Interviewer: The target is a Lactobacillaceae sequence listed as cysteine desulfurase, possibly a single domain: MAFEKAVKLLGDTDTYTISSDIKSYALRDLGFTISKRGTYSYEAPLDQKSPFTPAARLKITVSPELDGFKMNTVNQSGTMSVNIFSHDRTAEFTEQLNFILANLIARDVLVKN

The starting design is a 78-residue minibinder: SVEERLARTQEAHLREGIAEMEAKAGRMSPEQRRRLERIKREFRRAAARPTPSLFPYLRVVNMLWDLKQEFEESERRQ

In silico complex, binder last:
């Protein structure tokens, strides 16, 4: 999966775009980690009941150039995408997703389209 | 508020998760123990904030999740 400027999660109606104002210090403040190759990574459970064995997780990576990203909602092992918007537990999963994404938007990491 | 409820939920999971890892501390490497102590410090810092906030707790959840996975993997290699 390649870095993109805009991403729509599986089953979502909203599209998110990497902000032209994105800054590396904001990514670090939000808890992104940086790889040896300079890729920024963030993961968080969307499972409020079992965060250490989560039924769904959010994964975000940002390119070293800060000009593209990947974002996906996945199962515990990260091997498969999970459609959290049609899931029986959608209210729980989307509630946590929305707060995480709102923080990224507030820090000029993403723009919601 | 919804954020306050989400934050309190994560706080409860962290208290339980940290206690579970502390009970296993005797089986941890020195490096794993240092990570657990760092996690405990970050948890206390998050809990000391005047207003409950989700993001500080989620940062600690990620740190604890990483430690739990590494510890469980190291035990399987024995």
């Amino acid at each position: 999966m390649a870095f993109e400027k805009a991403v729509k999660l599986l089953g979502d109606t909203d599209t998110y775009t990497i902000s032209s104002d994105i800054k590396s210090y904001a990514l670090r403040d939000l808890g992104f980690t940086i790889s040896k190759r300079g890729t920024y990574s963030y993961e968080a459970p969307l499972d409020q009941k079992s965060p250490f064995t989560p039924a769904a997780r959010l994964k975000i990576t940002v390119s070293p150039e800060l000009d593209g990203f990947k974002m996906n909602t996945v199962n515990q092992s990260g091997t498969m995408s999970v459609n959290i918007f049609s899931h029986d537990r959608t209210a729980e999963f989307t509630e946590q997703l929305n707060f995480i994404l709102a923080n990224l938007i507030a820090r000029d990491v993403l723009v919601k389209n | 508020s919804v954020e306050e409820r989400l934050a309190r939920t994560q706080e409860a999971h962290l208290r339980e998760g940290i206690a579970e890892m502390e009970a296993k501390a005797g089986r941890m490497s020195p490096e794993q123990r240092r990570r657990l102590e760092r996690i405990k410090r970050e948890f206390r810092r998050a809990a000391a904030r005047p207003t409950p906030s989700l993001f500080p707790y989620l940062r600690v959840v990620n740190m604890l999740w990483d430690l739990k996975q590494e510890f469980e993997e190291s035990e399987r290699r024995q």

Where do they meet?

Designer: The binder's first and third helices cover a target helix bearing Glu95, Phe99, Ile100 and Asn103, a strand bearing Glu43 and Pro45, and a loop from Gln48 to Phe52. All structures and binding effects here are computed, not measured.

Interviewer: Binder Leu6 rests against target Gln48, Glu95 and Phe99, while binder His13 hydrogen-bonds to that loop's backbone. Does Leu6→His/His13→Thr make a better binder?

Designer: No, a far worse one is predicted. His6 adds hydrogen bonds to target Gln48 and Glu95, but Thr13 loses the backbone bonds, probably being too short. Either mutation could be responsible.

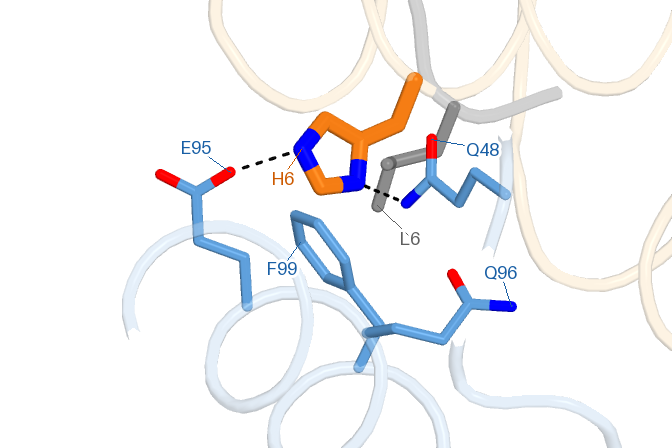
Leu6→His beside target Gln48, Glu95 and Phe99, with the old side chain gray, the new orange and target residues blue. The close-ups each come from a single predicted structure, whose polar contacts are dashed; the text counts only contacts that most of the models share.

Interviewer: Binder Met28, in a loop, has no lasting target contact. Should I expect Met28→Leu to leave binding intact, or change it?

Designer: Leave it intact, by prediction. Leucine also stays clear of the target, and methionine is retained.

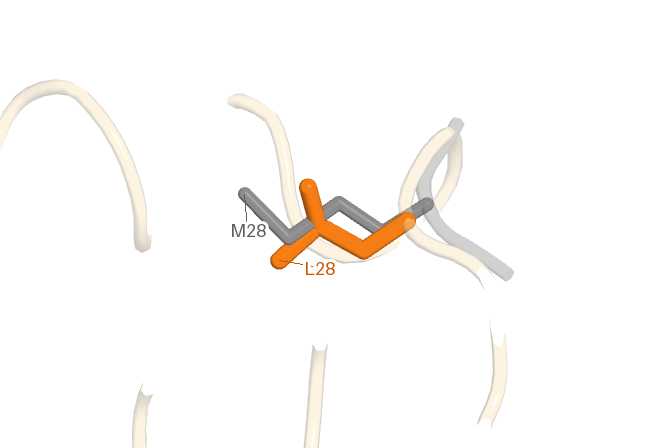
Met28→Leu, with no target residue close enough to draw.

Interviewer: Phe55, on the binder's third helix, nestles among target Leu30, Ile100, Asn103 and Leu104. Is Phe55→Tyr a gain-of-binding variant?

Designer: No, it loses predicted binding. Tyrosine hydrogen-bonds to the target's Leu30 backbone but leaves Ile100 and Leu104, suggesting that a hydroxyl fits this largely nonpolar patch poorly.

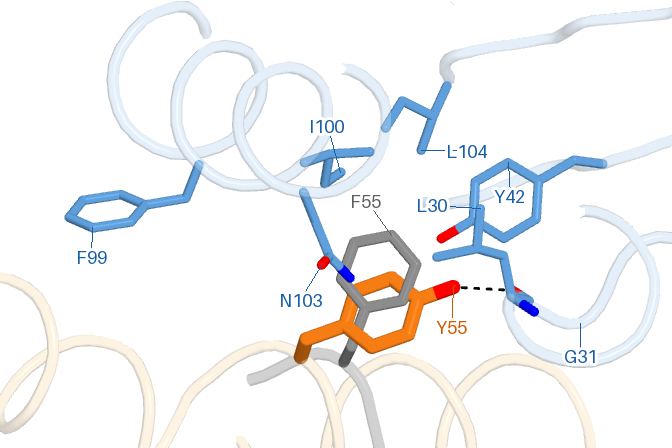
Phe55→Tyr among target Leu30, Ile100, Asn103 and Leu104.

Interviewer: Binder Lys68 lies against target Phe52, while binder Gln69 has no steady partner. Could Lys68→Met/Gln69→Asn boost affinity?

Designer: Yes, predicted binding rises, making this the best design so far. Met68 still meets target Phe52, and Asn69 stays free. An uncharged side chain plausibly suits the ring better, though neither mutation is isolated.

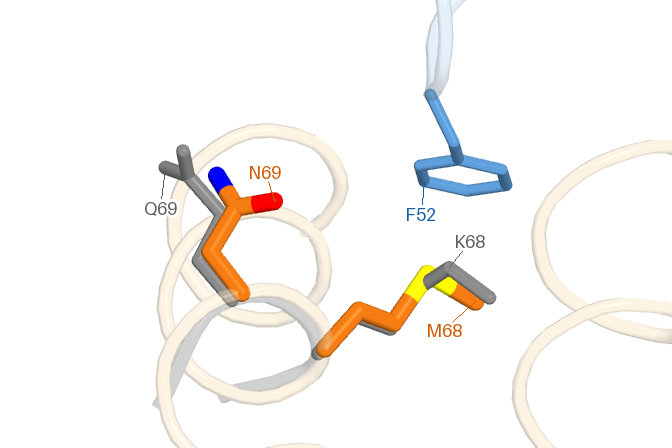
Lys68→Met/Gln69→Asn beside target Phe52.

Interviewer: Binder Val61 touches target Pro45 and Phe52, and binder Leu64 shares that ring. With only Val61→Leu/Leu64→Gly added, would binding remain the same?

Designer: No, it is predicted to fall steeply. Leu61 additionally reaches target Pro51, but Gly64 only grazes the ring and binder Met68 loses it. Glycine probably strips away packing and may loosen the helix.

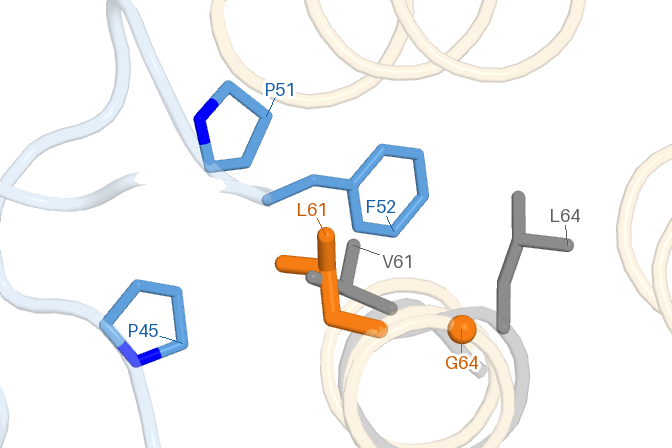
Val61→Leu/Leu64→Gly beside target Pro45, Pro51 and Phe52.

Interviewer: Glu42, on the binder's second helix, is outside the interface, while its Phe55 occupies the patch around target Ile100. Does Glu42→Leu/Phe55→Leu improve the binder?

Designer: Yes, in the prediction, and both mutations carry forward. Leu42 makes no steady contact, and Leu55 touches just target Phe99 and Asn103. These contacts don't explain the gain.

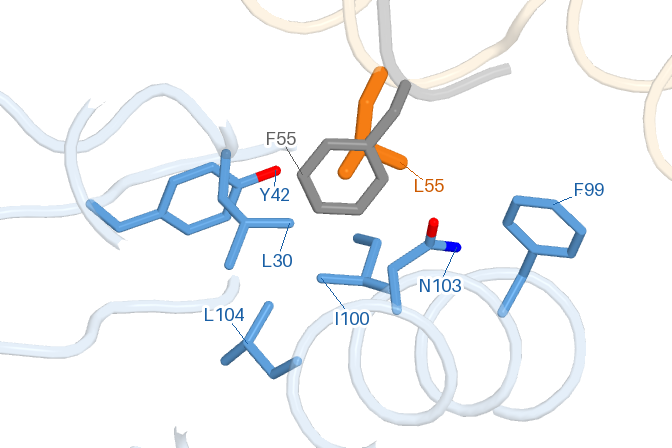
Phe55→Leu among target Leu30, Phe99, Ile100 and Asn103.

Interviewer: Val2, early in the binder's first helix, touches target Glu95. Should Val2→Ile preserve binding or change it?

Designer: Preserve it, as modelled. Isoleucine meets the same residue, its extra carbon apparently adding nothing, so valine stays.

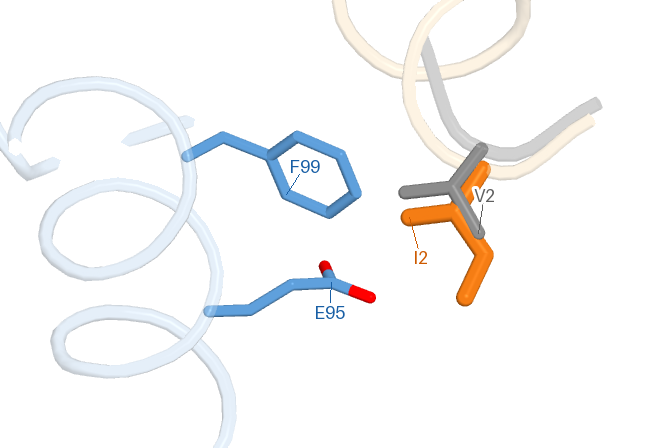
Val2→Ile near target Glu95 and Phe99.

Interviewer: Leu54, on the binder's third helix, leans on target Phe99. Should Leu54→Ala count as a gain-of-binding variant?

Designer: No, a large loss is predicted. Alanine still touches that ring, but binder Leu58 loses target Pro45. Leucine's bulk may help seat the helix.

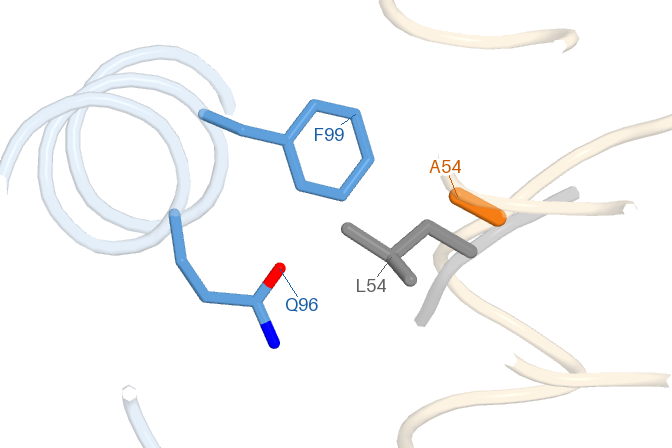
Leu54→Ala beside target Gln96 and Phe99.

Interviewer: Binder Arg5 forms a salt bridge with target Glu95, and binder Leu64 covers target Phe52. Could Arg5→Lys/Leu64→Glu strengthen binding?

Designer: No, expected binding drops sharply. The variant cannot be placed reliably on the target, so its contacts are unknown. A carboxylate beside an aromatic ring is a plausible cost, but the lysine may contribute.

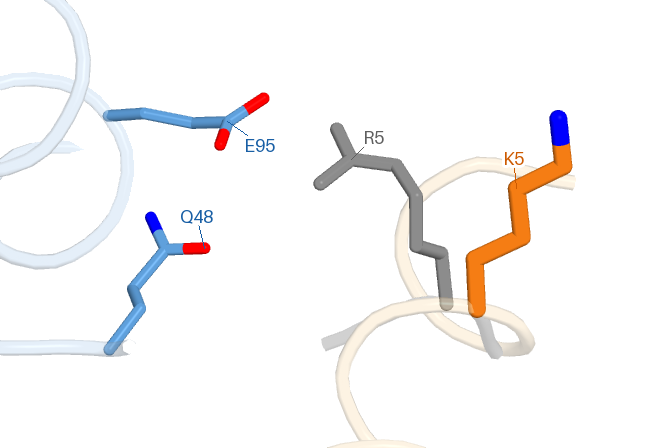
Arg5→Lys, overlaid on the earlier design's pose, near target Gln48 and Glu95.

Interviewer: Binder Trp65 touches target Arg57 and Phe52, hydrogen-bonding to the latter's backbone, and binder Met68 also meets that phenylalanine. If Trp65→Asp/Met68→Tyr were the only difference, would binding hold steady?

Designer: No, computed binding decreases greatly. Asp65 hardly reaches target Phe52, and Tyr68 finds no steady partner. Uncovering the ring is the likely cost.

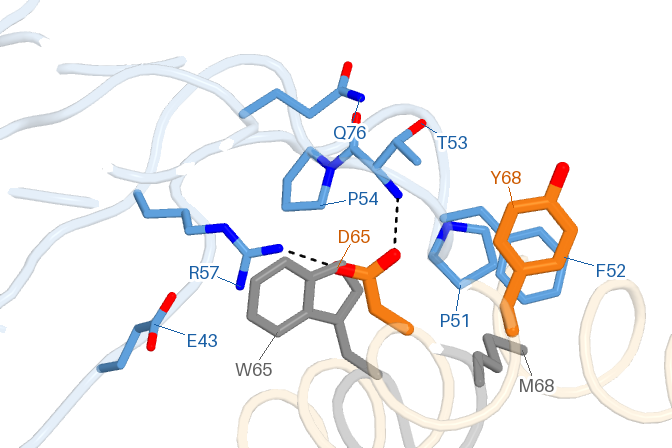
Trp65→Asp/Met68→Tyr near target Glu43, Phe52 and Arg57.

Interviewer: Take that same tryptophan, against target Phe52 and Arg57. Does Trp65→Arg alone make a better binder?

Designer: Yes, by prediction, and it becomes the best design so far. Arg65 keeps contact with target Phe52 and forms a salt bridge with target Glu43, while binder His13 and Leu14 join in around the ring. These gains seem to outweigh the lost backbone bond and the like charge of target Arg57 nearby.

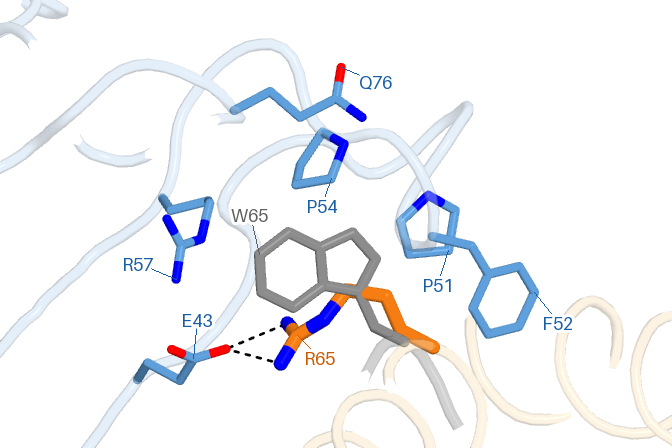
Trp65→Arg near target Glu43, Phe52 and Arg57.

Interviewer: Binder Val2 now touches target Glu95 and Phe99. Should I expect Val2→Ile to leave binding intact here, or alter it?

Designer: Predicted binding stays intact, although isoleucine only brushes target Glu95. The position seems to tolerate either residue, and valine remains.

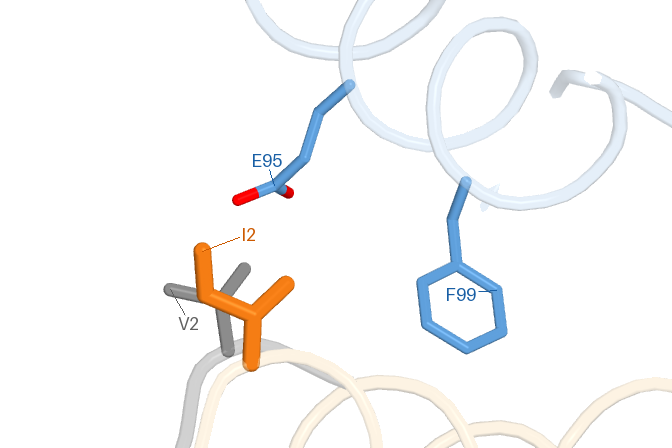
Val2→Ile beside target Glu95 and Phe99.

Interviewer: Binder Leu55 meets target Ile100 and Asn103, and binder Leu58 sits against target Pro45 and Ile100. Is Leu55→Tyr/Leu58→Phe a gain-of-binding variant?

Designer: No, it loses modelled binding. The rings reach further, including to target Tyr42 and Ala44, but the binder's first helix loses contacts with target Glu95 and Phe99. Added bulk may shift how the binder sits.

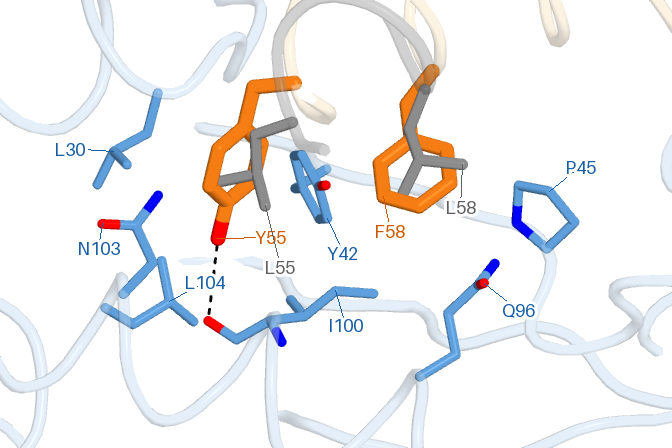
Leu55→Tyr/Leu58→Phe among target Tyr42, Pro45, Ile100 and Asn103.

Interviewer: Binder Leu54 now touches target Gln96, and binder Leu58 spans target Pro45 and Ile100. Could Leu54→Thr/Leu58→Ile boost affinity?

Designer: No, a reduction is predicted. Thr54 meets target Phe99 instead, and Ile58 trades target Pro45 for Ala44. Both branch close to the backbone, which may suit this helix less well than leucine.

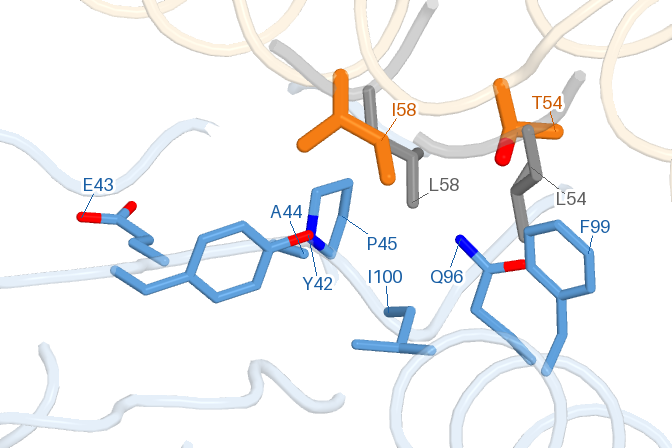
Leu54→Thr/Leu58→Ile near target Ala44, Pro45, Gln96 and Phe99.

Interviewer: Binder Val60 has no steady partner, while binder Leu55 meets target Ile100 and Asn103. With only Leu55→Phe/Val60→Ile changed, would binding remain the same?

Designer: Yes, about the same in the prediction, so neither is kept. Phe55 adds target Leu30, Phe99 and Leu104, and Ile60 stays free. Lost contacts on the binder's first helix may offset that packing.

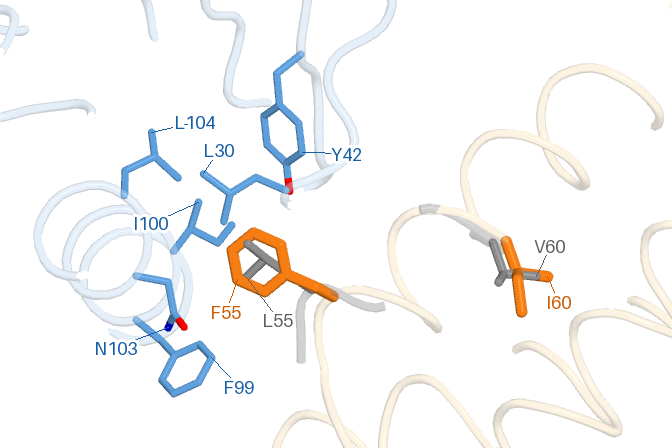
Leu55→Phe/Val60→Ile with target Leu30, Phe99, Ile100 and Leu104.

Interviewer: Binder His13 hydrogen-bonds to the backbone of target Gln48, and binder Leu58 contacts target Pro45 and Ile100. Does His13→Tyr/Leu58→Ala make a better binder?

Designer: No, a much worse one, as computed. Tyr13 bonds to the backbone of target Lys49 instead and leaves target Phe52, while Ala58 swaps its partners for target Tyr42 and Ala44. Lost nonpolar packing at either position could explain it.

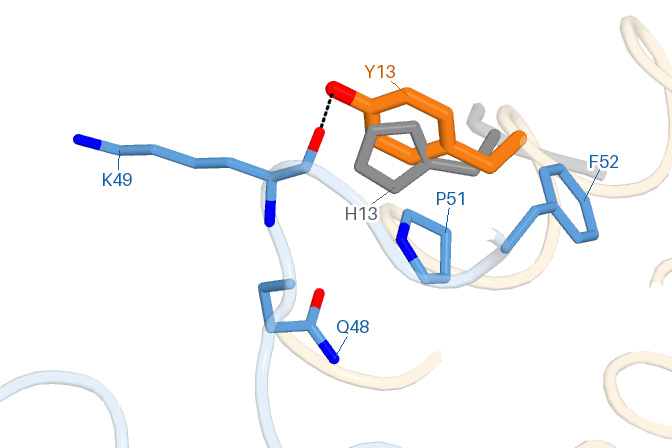
His13→Tyr beside target Gln48, Lys49, Pro51 and Phe52.

Interviewer: Binder Arg5 pairs with target Glu95, and binder Leu55 touches target Ile100 and Asn103. Should Arg5→Tyr/Leu55→Trp leave binding intact, or change it?

Designer: Change it for the worse, the prediction says. Trp55 packs broadly and bonds to the backbone of target Leu30, but Tyr5 gives up the salt bridge. The lost charge, the added bulk or both may be responsible.

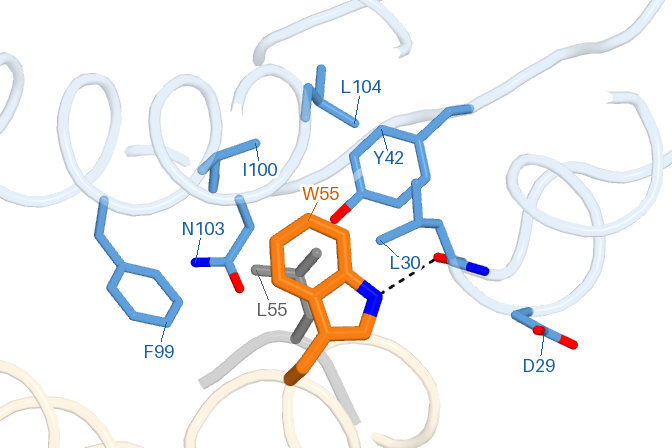
Leu55→Trp among target Leu30, Tyr42, Phe99 and Ile100.

Interviewer: Arg59, on the binder's third helix, only skims target Gly31. Is Arg59→Leu a gain-of-binding variant?

Designer: No, the predicted effect is neutral, and arginine stays. Leucine settles against that glycine, which probably offers too little surface to matter.

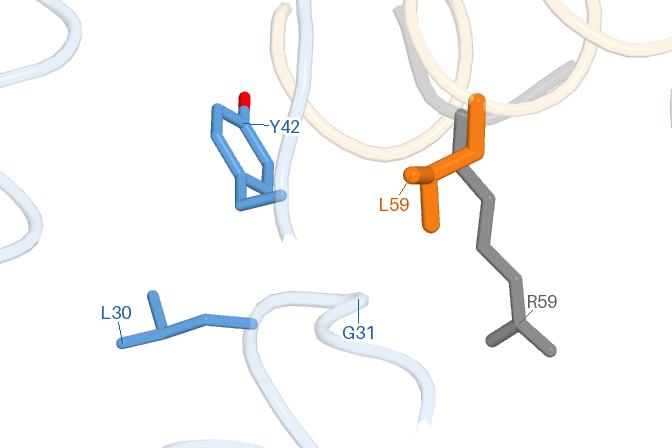
Arg59→Leu near target Leu30, Gly31 and Tyr42.

Interviewer: Which design comes out best overall?

Designer: The one carrying Glu42→Leu/Phe55→Leu/Trp65→Arg/Lys68→Met/Gln69→Asn: SVEERLARTQEAHLREGIAEMEAKAGRMSPEQRRRLERIKRLFRRAAARPTPSLLPYLRVVNMLRDLMNEFEESERRQ

Its interface is confidently modelled, and its predicted binding is far better than the starting design's.

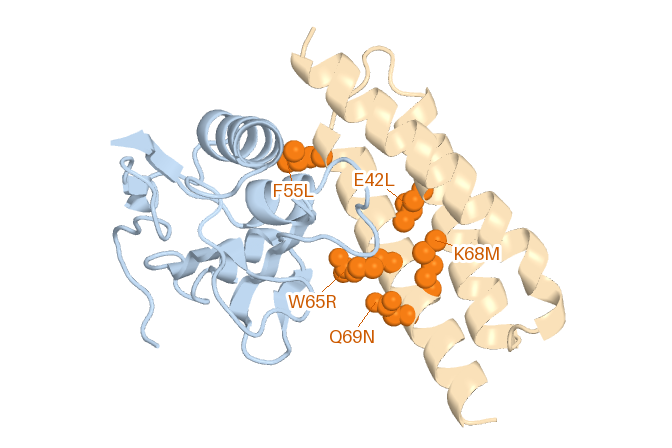
The final complex, with the target pale blue, the binder pale orange and mutated side chains as orange spheres.

Interviewer: What does this target want from a binder?

Designer: The predictions favor nonpolar cover for target Phe52, supplied by binder Leu14, Val61, Leu64 and Met68. They favor arginines at binder positions 5 and 65, pairing with target Glu95 and Glu43, and binder His13 bonding to the target loop's backbone. Along the target helix, they favor leucines at binder positions 6, 54, 55 and 58, though phenylalanine also seems tolerated at 55.

They disfavor alanine at binder position 54 and tyrosine at 55. Paired mutations argue, less directly, against shrinking 58, placing glycine or glutamate at 64, or putting aspartate at 65. Extra contacts do not reliably raise predicted binding when existing ones are lost along the way.